User: The target is the DUF2288 domain-containing protein from Porticoccaceae bacterium.

Target sequence: MDDLRDHLNLETGKISWRELQKHYAAGNVMAVCKGADLIEIAIAFHEDKRSRVESWLSDKTLFEIDDQLALKLHETDAEHWAVVIPPFVLVQET

Starting minibinder: PPDFSLRARLRLRNRLRRIIRAFRASLAGEPISEEEREALAENIRELSPDMLRVLREDVRRERARVRREARQ

The two are predicted to dock like this:
Amino acid sequence: MDDLRDHLNLETGKISWRELQKHYAAGNVMAVCKGADLIEIAIAFHEDKRSRVESWLSDKTLFEIDDQLALKLHETDAEHWAVVIPPFVLVQET
Amino acid sequence: PPDFSLRARLRLRNRLRRIIRAFRASLAGEPISEEEREALAENIRELSPDMLRVLREDVRRERARVRREARQ
């Protein structure tokens, strides 16, 4: 049984922006757009699948939260799904 | 090592962006949050020689972009 996907699903949790903010300030957050498969991207991130991850970065499926979006997420205290791939927290708005 | 893992490159890029944002806010006279202040100190403390090489290259590219935009 290869259970990395199952393990990451079990480790996925909800986090508010208030709780996420310290990780964001440290540079440890990457965001995933709505509609994409957070766990699939987390697996590729964990396994260092460079070409797959670069493709998602290029089409903005995976991105760093810029200053404008961070302000908006702070104002709304937006809730996210989160999975940890050290040192990163990968997040997706609920 | 001359070739960083993908995660190391992304972490360096994100940390550099947080440092640059904090400096820009300071120059503009804007307050930075307690979280940003603490993270800034940590991010600066943890810079490595390889991270500094990547930082210098990114800064050179950013300066060239800003100069090009300022002339137009």

Advisor: Every structure and binding outcome here is a computational prediction, not a laboratory measurement.

User: Should the binder mutations Arg7→Leu, Asn14→Gly and Glu69→Arg be avoided?

Advisor: As a set, yes: predicted binding drops. Neither this mutant nor its parent, the starting design, docks reliably, so contacts cannot explain it. Glycine may loosen the binder's first helix.

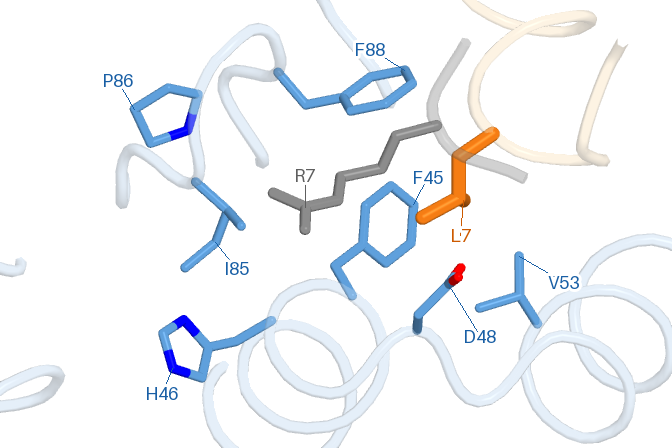
Arg7→Leu, with the old side chain gray, the new one orange and target residues, including Phe45 and Phe88, blue. Only one of the repeated predictions is pictured each time, with dashes for its possible hydrogen bonds; the text counts only contacts that most of the models share.

User: Are Arg11→Met, Asn14→Tyr and Glu35→Asp expected to increase affinity?

Advisor: No, a decrease is expected. The first helix becomes more hydrophobic and an acid on the second gets shorter, but the binder's placement remains uncertain.

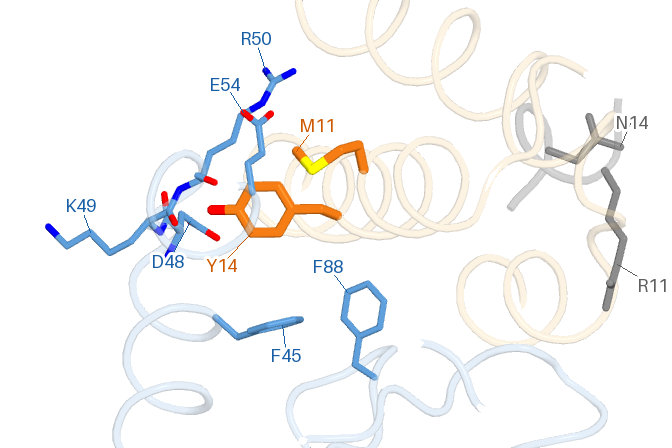
Asn14→Tyr and Arg11→Met near target Phe45, Arg50 and Phe88, with the parent overlaid on the new pose.

User: Is the mutant with Ser5→Phe, Asn14→Tyr and Glu35→Trp worth pursuing?

Advisor: No, it is predicted to bind worse. Aromatic rings on the opening loop and the first two helices offer more surface to bury, yet no definite interface forms.

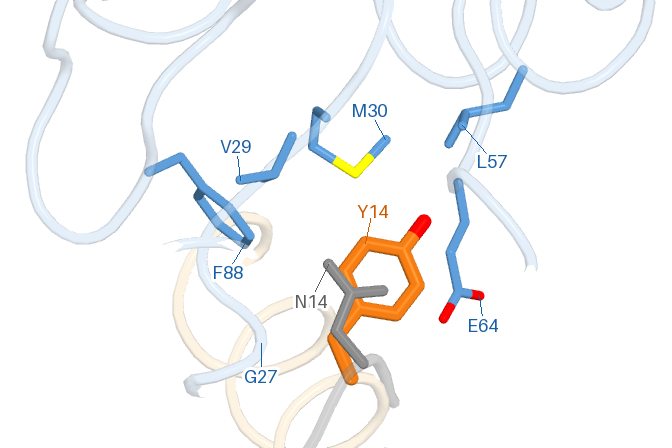
Asn14→Tyr near target Gly27, Met30 and Glu64.

User: Do Phe4→Leu, Arg18→Asp and Ala39→Trp weaken binding?

Advisor: Yes, in the prediction they do. The loop loses a ring, a charge on the first helix reverses and the second helix gains bulk. With no dependable pose, the cause stays open.

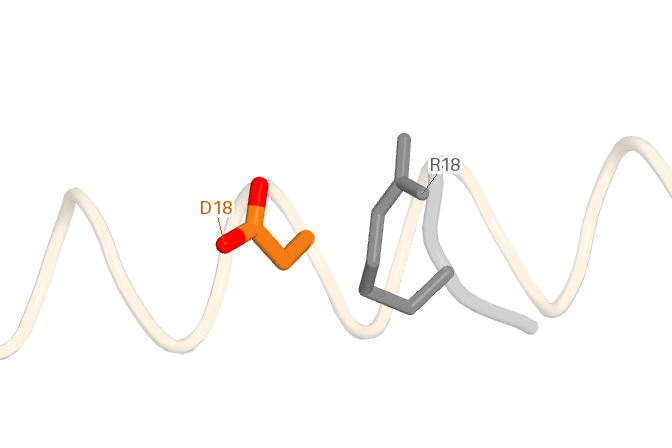
Arg18→Asp, with the parent overlaid on the new pose and no target residue close enough to draw.

User: Would Leu10→Val, Asn14→Arg and Arg17→Tyr be a step backward?

Advisor: Yes, modelled binding worsens. All three lie in the first helix, where valine is a poorer helix former than leucine, but there are no trustworthy contacts to interpret.

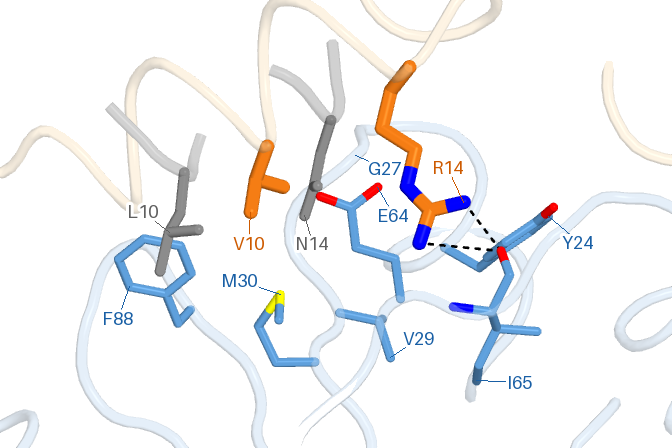
Asn14→Arg and Leu10→Val near target Tyr24, Glu64 and Phe88.

User: In what direction, if any, would Arg11→Ala, Arg17→Gln and Glu35→Asp move binding?

Advisor: It is predicted to stay about where it is. Removing positive charges from the first helix and shortening the acid on the second leaves the docking unresolved, and the parent is kept.

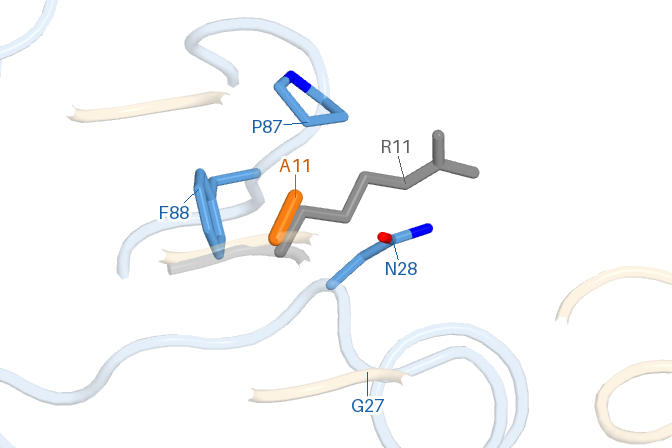
Arg11→Ala near target Asn28, Pro87 and Phe88.

User: Should the combination of Leu6→Glu, Arg18→Ile and Glu35→Leu be avoided?

Advisor: Yes, computed binding falls. Charged and hydrophobic side chains are redistributed over the first two helices, without the binder settling on a site.

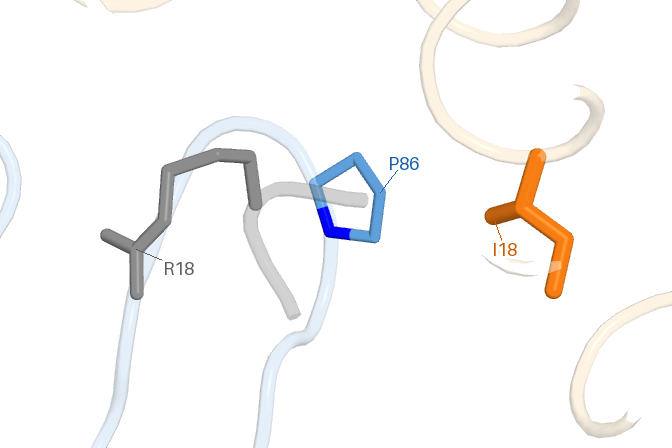
Arg18→Ile near target Pro86, with the parent overlaid on the new pose.

User: Should I expect higher affinity from Phe4→Asp, Leu6→Asn and Asn14→Gly?

Advisor: No, lower affinity is expected. Losing hydrophobic groups near the binder's N-terminus could hurt, as could a helical glycine, though no reliable structure supports either idea.

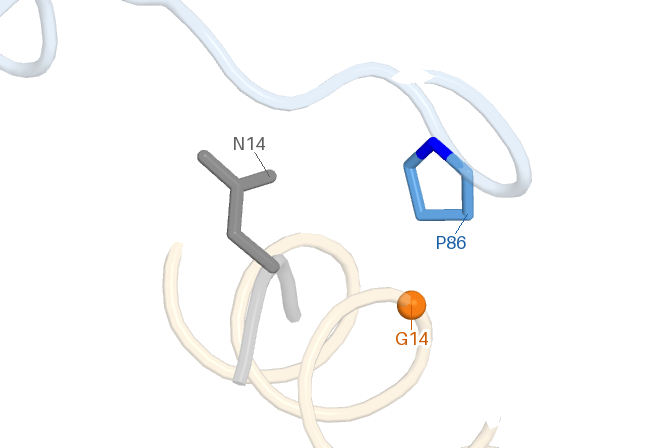
Asn14→Gly near target Pro86, with the parent overlaid on the new pose.

User: Are Arg11→Leu, Arg18→Val and Ala39→Tyr worth pursuing?

Advisor: No, predicted binding is weaker. Hydrophobic residues replace arginines on the first helix and the second gains a ring, but how the proteins meet is still unclear.

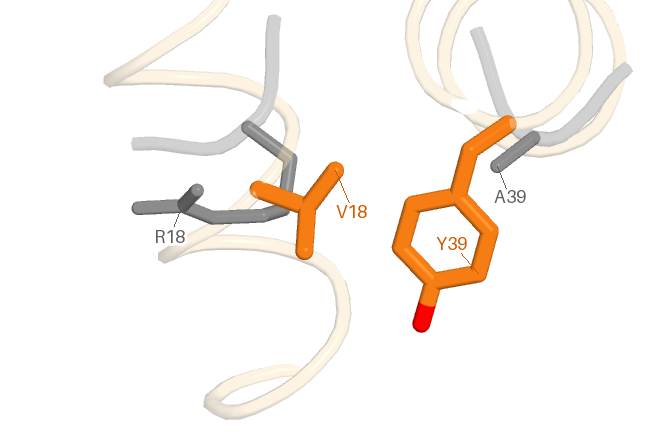
Arg18→Val and Ala39→Tyr, with the parent overlaid on the new pose and no target residue within drawing range.

User: Does combining Arg7→Tyr, Arg18→Asp and Asn43→Arg weaken binding?

Advisor: Yes, it is predicted to. Positive charge shifts from the first helix to the second, and the pose is too uncertain to show which change matters.

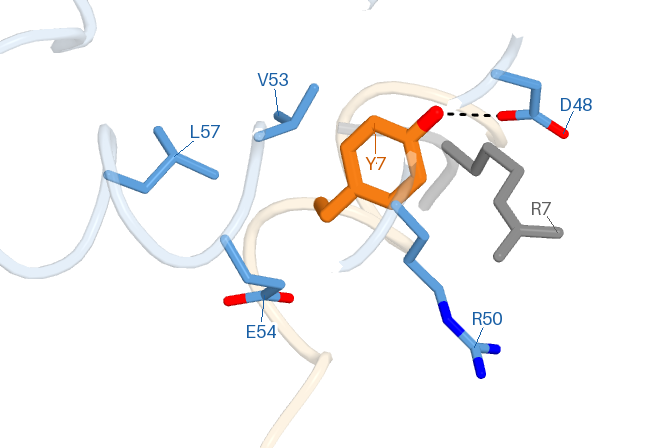
Arg7→Tyr near target Arg50, Val53 and Glu54, with the parent overlaid on the new pose.

User: Would Ser5→Asp, Arg9→Gln and Asn14→Tyr set the binder back?

Advisor: Yes, computed binding worsens, again without interpretable contacts. Every mutant replacing Asn14 in the binder's first helix has fared worse, though always with other mutations present.

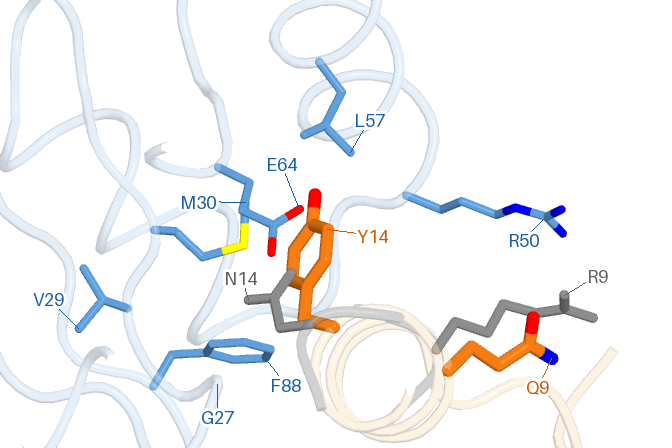
Asn14→Tyr and Arg9→Gln near target Gly27, Arg50 and Glu64.

User: Which way, if any, would Arg15→Leu, Leu40→Ile and Asn43→Thr move binding?

Advisor: Sharply upward in the prediction, and the binder now docks in a defined way. On its second helix, Ile40 just grazes target Ala25 and Thr43 brushes target Ala26. Leu15, on its first helix, makes no lasting contact.

Such light contacts hardly explain the gain. The mutations might alter how the binder's helices sit together, but none can be credited alone. This mutant becomes the parent.

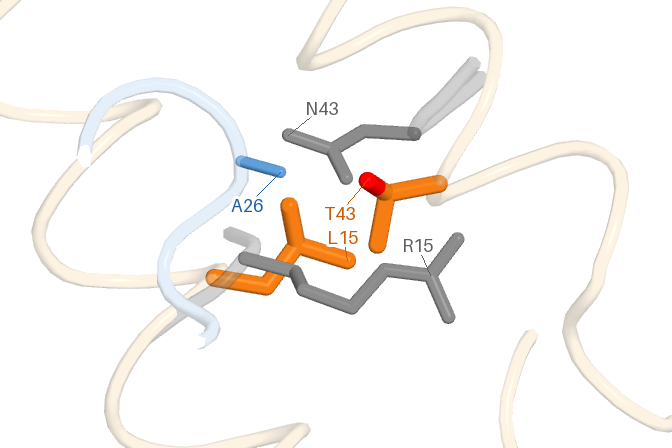
Asn43→Thr and Arg15→Leu, with target Ala26 drawn and the previous parent overlaid on the new pose.

User: On this parent, should Asp3→Asn, Arg7→Leu and Ala39→Val be avoided?

Advisor: Together, yes: predicted binding drops steeply and the defined pose is lost. In the parent, loop residue Asp3 forms a salt bridge with target Arg50, and Ala39 rests on target Ala25 and Ala26. Binder Arg7 hydrogen bonds to the backbone of target Phe45 and Pro86 while lying against Phe45, Ile85 and Phe88. Losing the salt bridge and those hydrogen bonds may contribute.

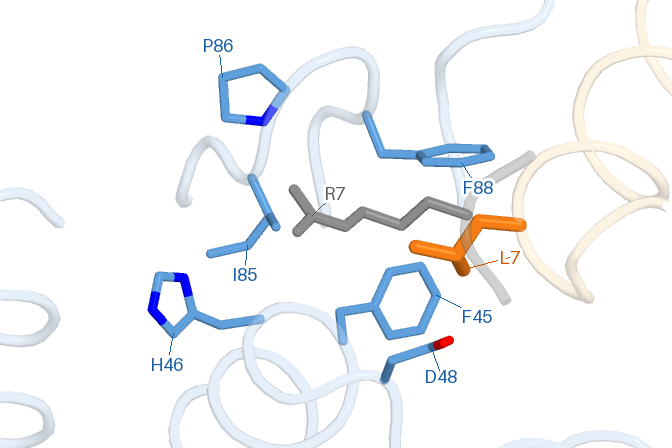
Arg7→Leu near target Phe45, Ile85, Pro86 and Phe88.

User: Are Arg7→Leu, Arg21→Thr and Ala39→Val expected to raise affinity?

Advisor: No, a large decrease is expected. Binder Leu7 still meets target Phe45 and Phe88, but without arginine's hydrogen bonds. Thr21, on the first helix, replaces a salt bridge to target Asp67 with a hydrogen bond, and Val39 covers the same target alanines as before.

Elsewhere, the binder's N-terminal end loses polar links to target Asp48 and Arg50, while its Leu6, Leu10 and Arg17 gain contact with target Glu54, Leu57 and Glu64, respectively. That new packing apparently falls short.

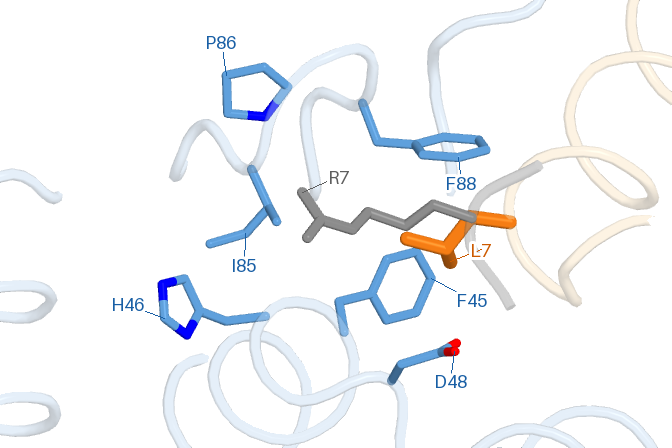
Arg7→Leu beside target Phe45, Asp48, Pro86 and Phe88.

User: Is the mutant with Arg7→Lys, Arg9→Met and Arg21→Asn worth taking further?

Advisor: No, it is predicted to bind far worse. Binder Lys7 keeps the hydrogen bond to target Phe45 and the aromatic packing, but loses target Ile85 and Pro86. Met9 removes a like charge near target Arg50 yet finds no stable partner. Asn21 hydrogen bonds to target Asp67 in place of the salt bridge, and binder Asp3 loses its bridge too. These losses may add up.

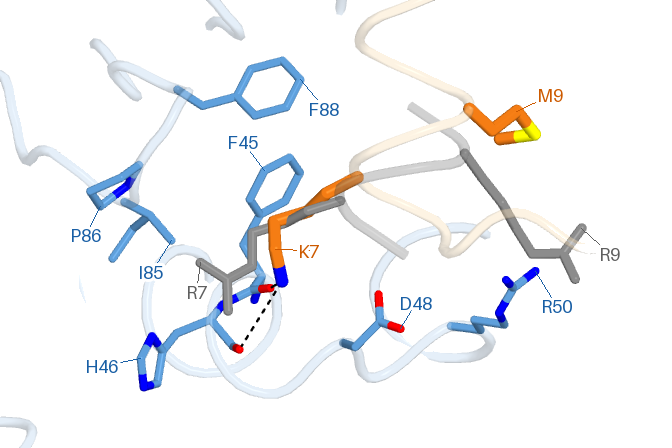
Arg7→Lys and Arg9→Met near target Phe45, Arg50, Pro86 and Phe88.

User: Do Arg21→Thr, Glu36→Ile and Ala39→Val weaken binding?

Advisor: No, they are predicted to strengthen it greatly, making this the new parent. Binder Ile36 sits against target Ala25, which Glu36 only skimmed. Val39 reaches target Lys22 as well as Ala25 and Ala26, and Thr21 again trades the salt bridge to target Asp67 for a hydrogen bond.

The N-terminal links to target Asp48 and Arg50 go, but binder Arg9 gains a salt bridge to target Glu54, Leu10 meets target Leu57, and Arg11 hydrogen bonds to target Asn28.

Thr21 and Val39 fared badly alongside Leu7, so the difference lies in adding Ile36, keeping Arg7, or both. A hydrophobic side chain plausibly suits the target's alanine patch better than glutamate does.

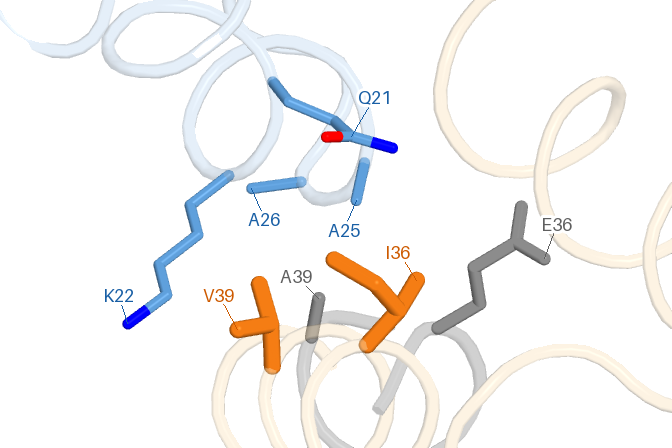
Ala39→Val and Glu36→Ile near target Gln21, Lys22, Ala25 and Ala26.

User: Would Arg7→Leu, Leu27→Ala and Met51→Gln be a step backward from there?

Advisor: No, the prediction is more like standing still, and the parent stays. Binder positions 27 and 51, on the first and third helices, have no persistent target contact before or after. Leu7 lies against target Phe45 and Phe88 as Arg7 does. In this parent Arg7 already lacks its earlier hydrogen bonds, which may be why leucine is tolerated.

Binder Arg9 loses both its bridge to target Glu54 and its unfavorable closeness to Arg50, perhaps offsetting changes, and binder Leu10 leaves target Phe45.

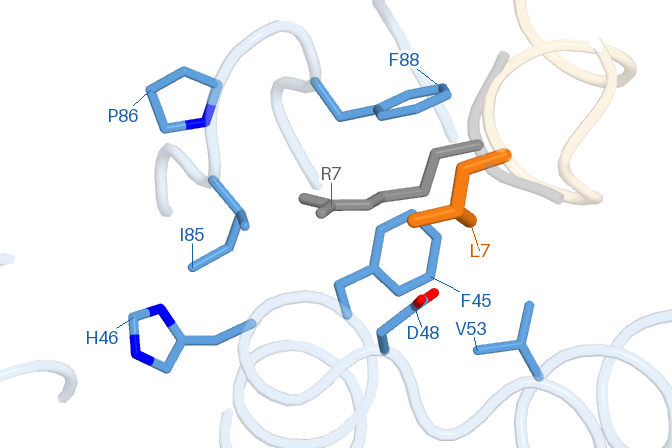
Arg7→Leu near target Phe45, Val53 and Phe88.

User: Which design is best overall?

Advisor: The one carrying Arg15→Leu, Arg21→Thr, Glu36→Ile, Ala39→Val, Leu40→Ile and Asn43→Thr. It has a confidently modelled interface and is predicted to bind far better than the start.

Final sequence: PPDFSLRARLRLRNLLRRIITAFRASLAGEPISEEIREVIAETIRELSPDMLRVLREDVRRERARVRREARQ

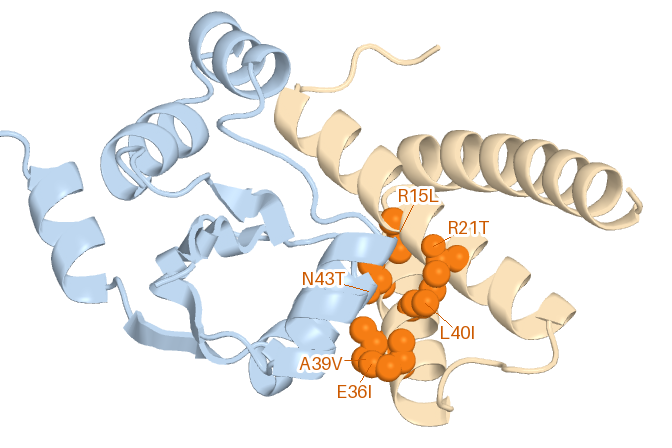
The final complex, with the target pale blue, the binder pale orange and side chains that differ from the start as orange spheres.

User: What does this target want from a binder?

Advisor: The predictions favor hydrophobic packing from two helices, bordered by polar contacts. On the binder's first helix, Leu6 and Leu10 cover the target surface formed by Phe45, Val53, Leu57 and Phe88. Position 7 needs to reach the phenylalanines, with arginine the safer choice. Further along, binder Arg11 and Asn14 hydrogen bond to target Asn28 and the Gly27 backbone. Binder Arg9, Arg17 and Arg18 supply positive charge for target Glu54, Glu64 and Asp67, and binder Thr21 hydrogen bonds to that aspartate.

On the second helix, the predictions favor compact, branched side chains, Ile36, Val39 and Thr43, over target Ala25 and Ala26, with binder Glu35 pairing with target Lys22.

They argue against replacing binder Asn14 or Arg18, making Leu6 polar, or putting large aromatics at position 39. Since every mutation is tried alongside others, these preferences remain inferences about individual positions.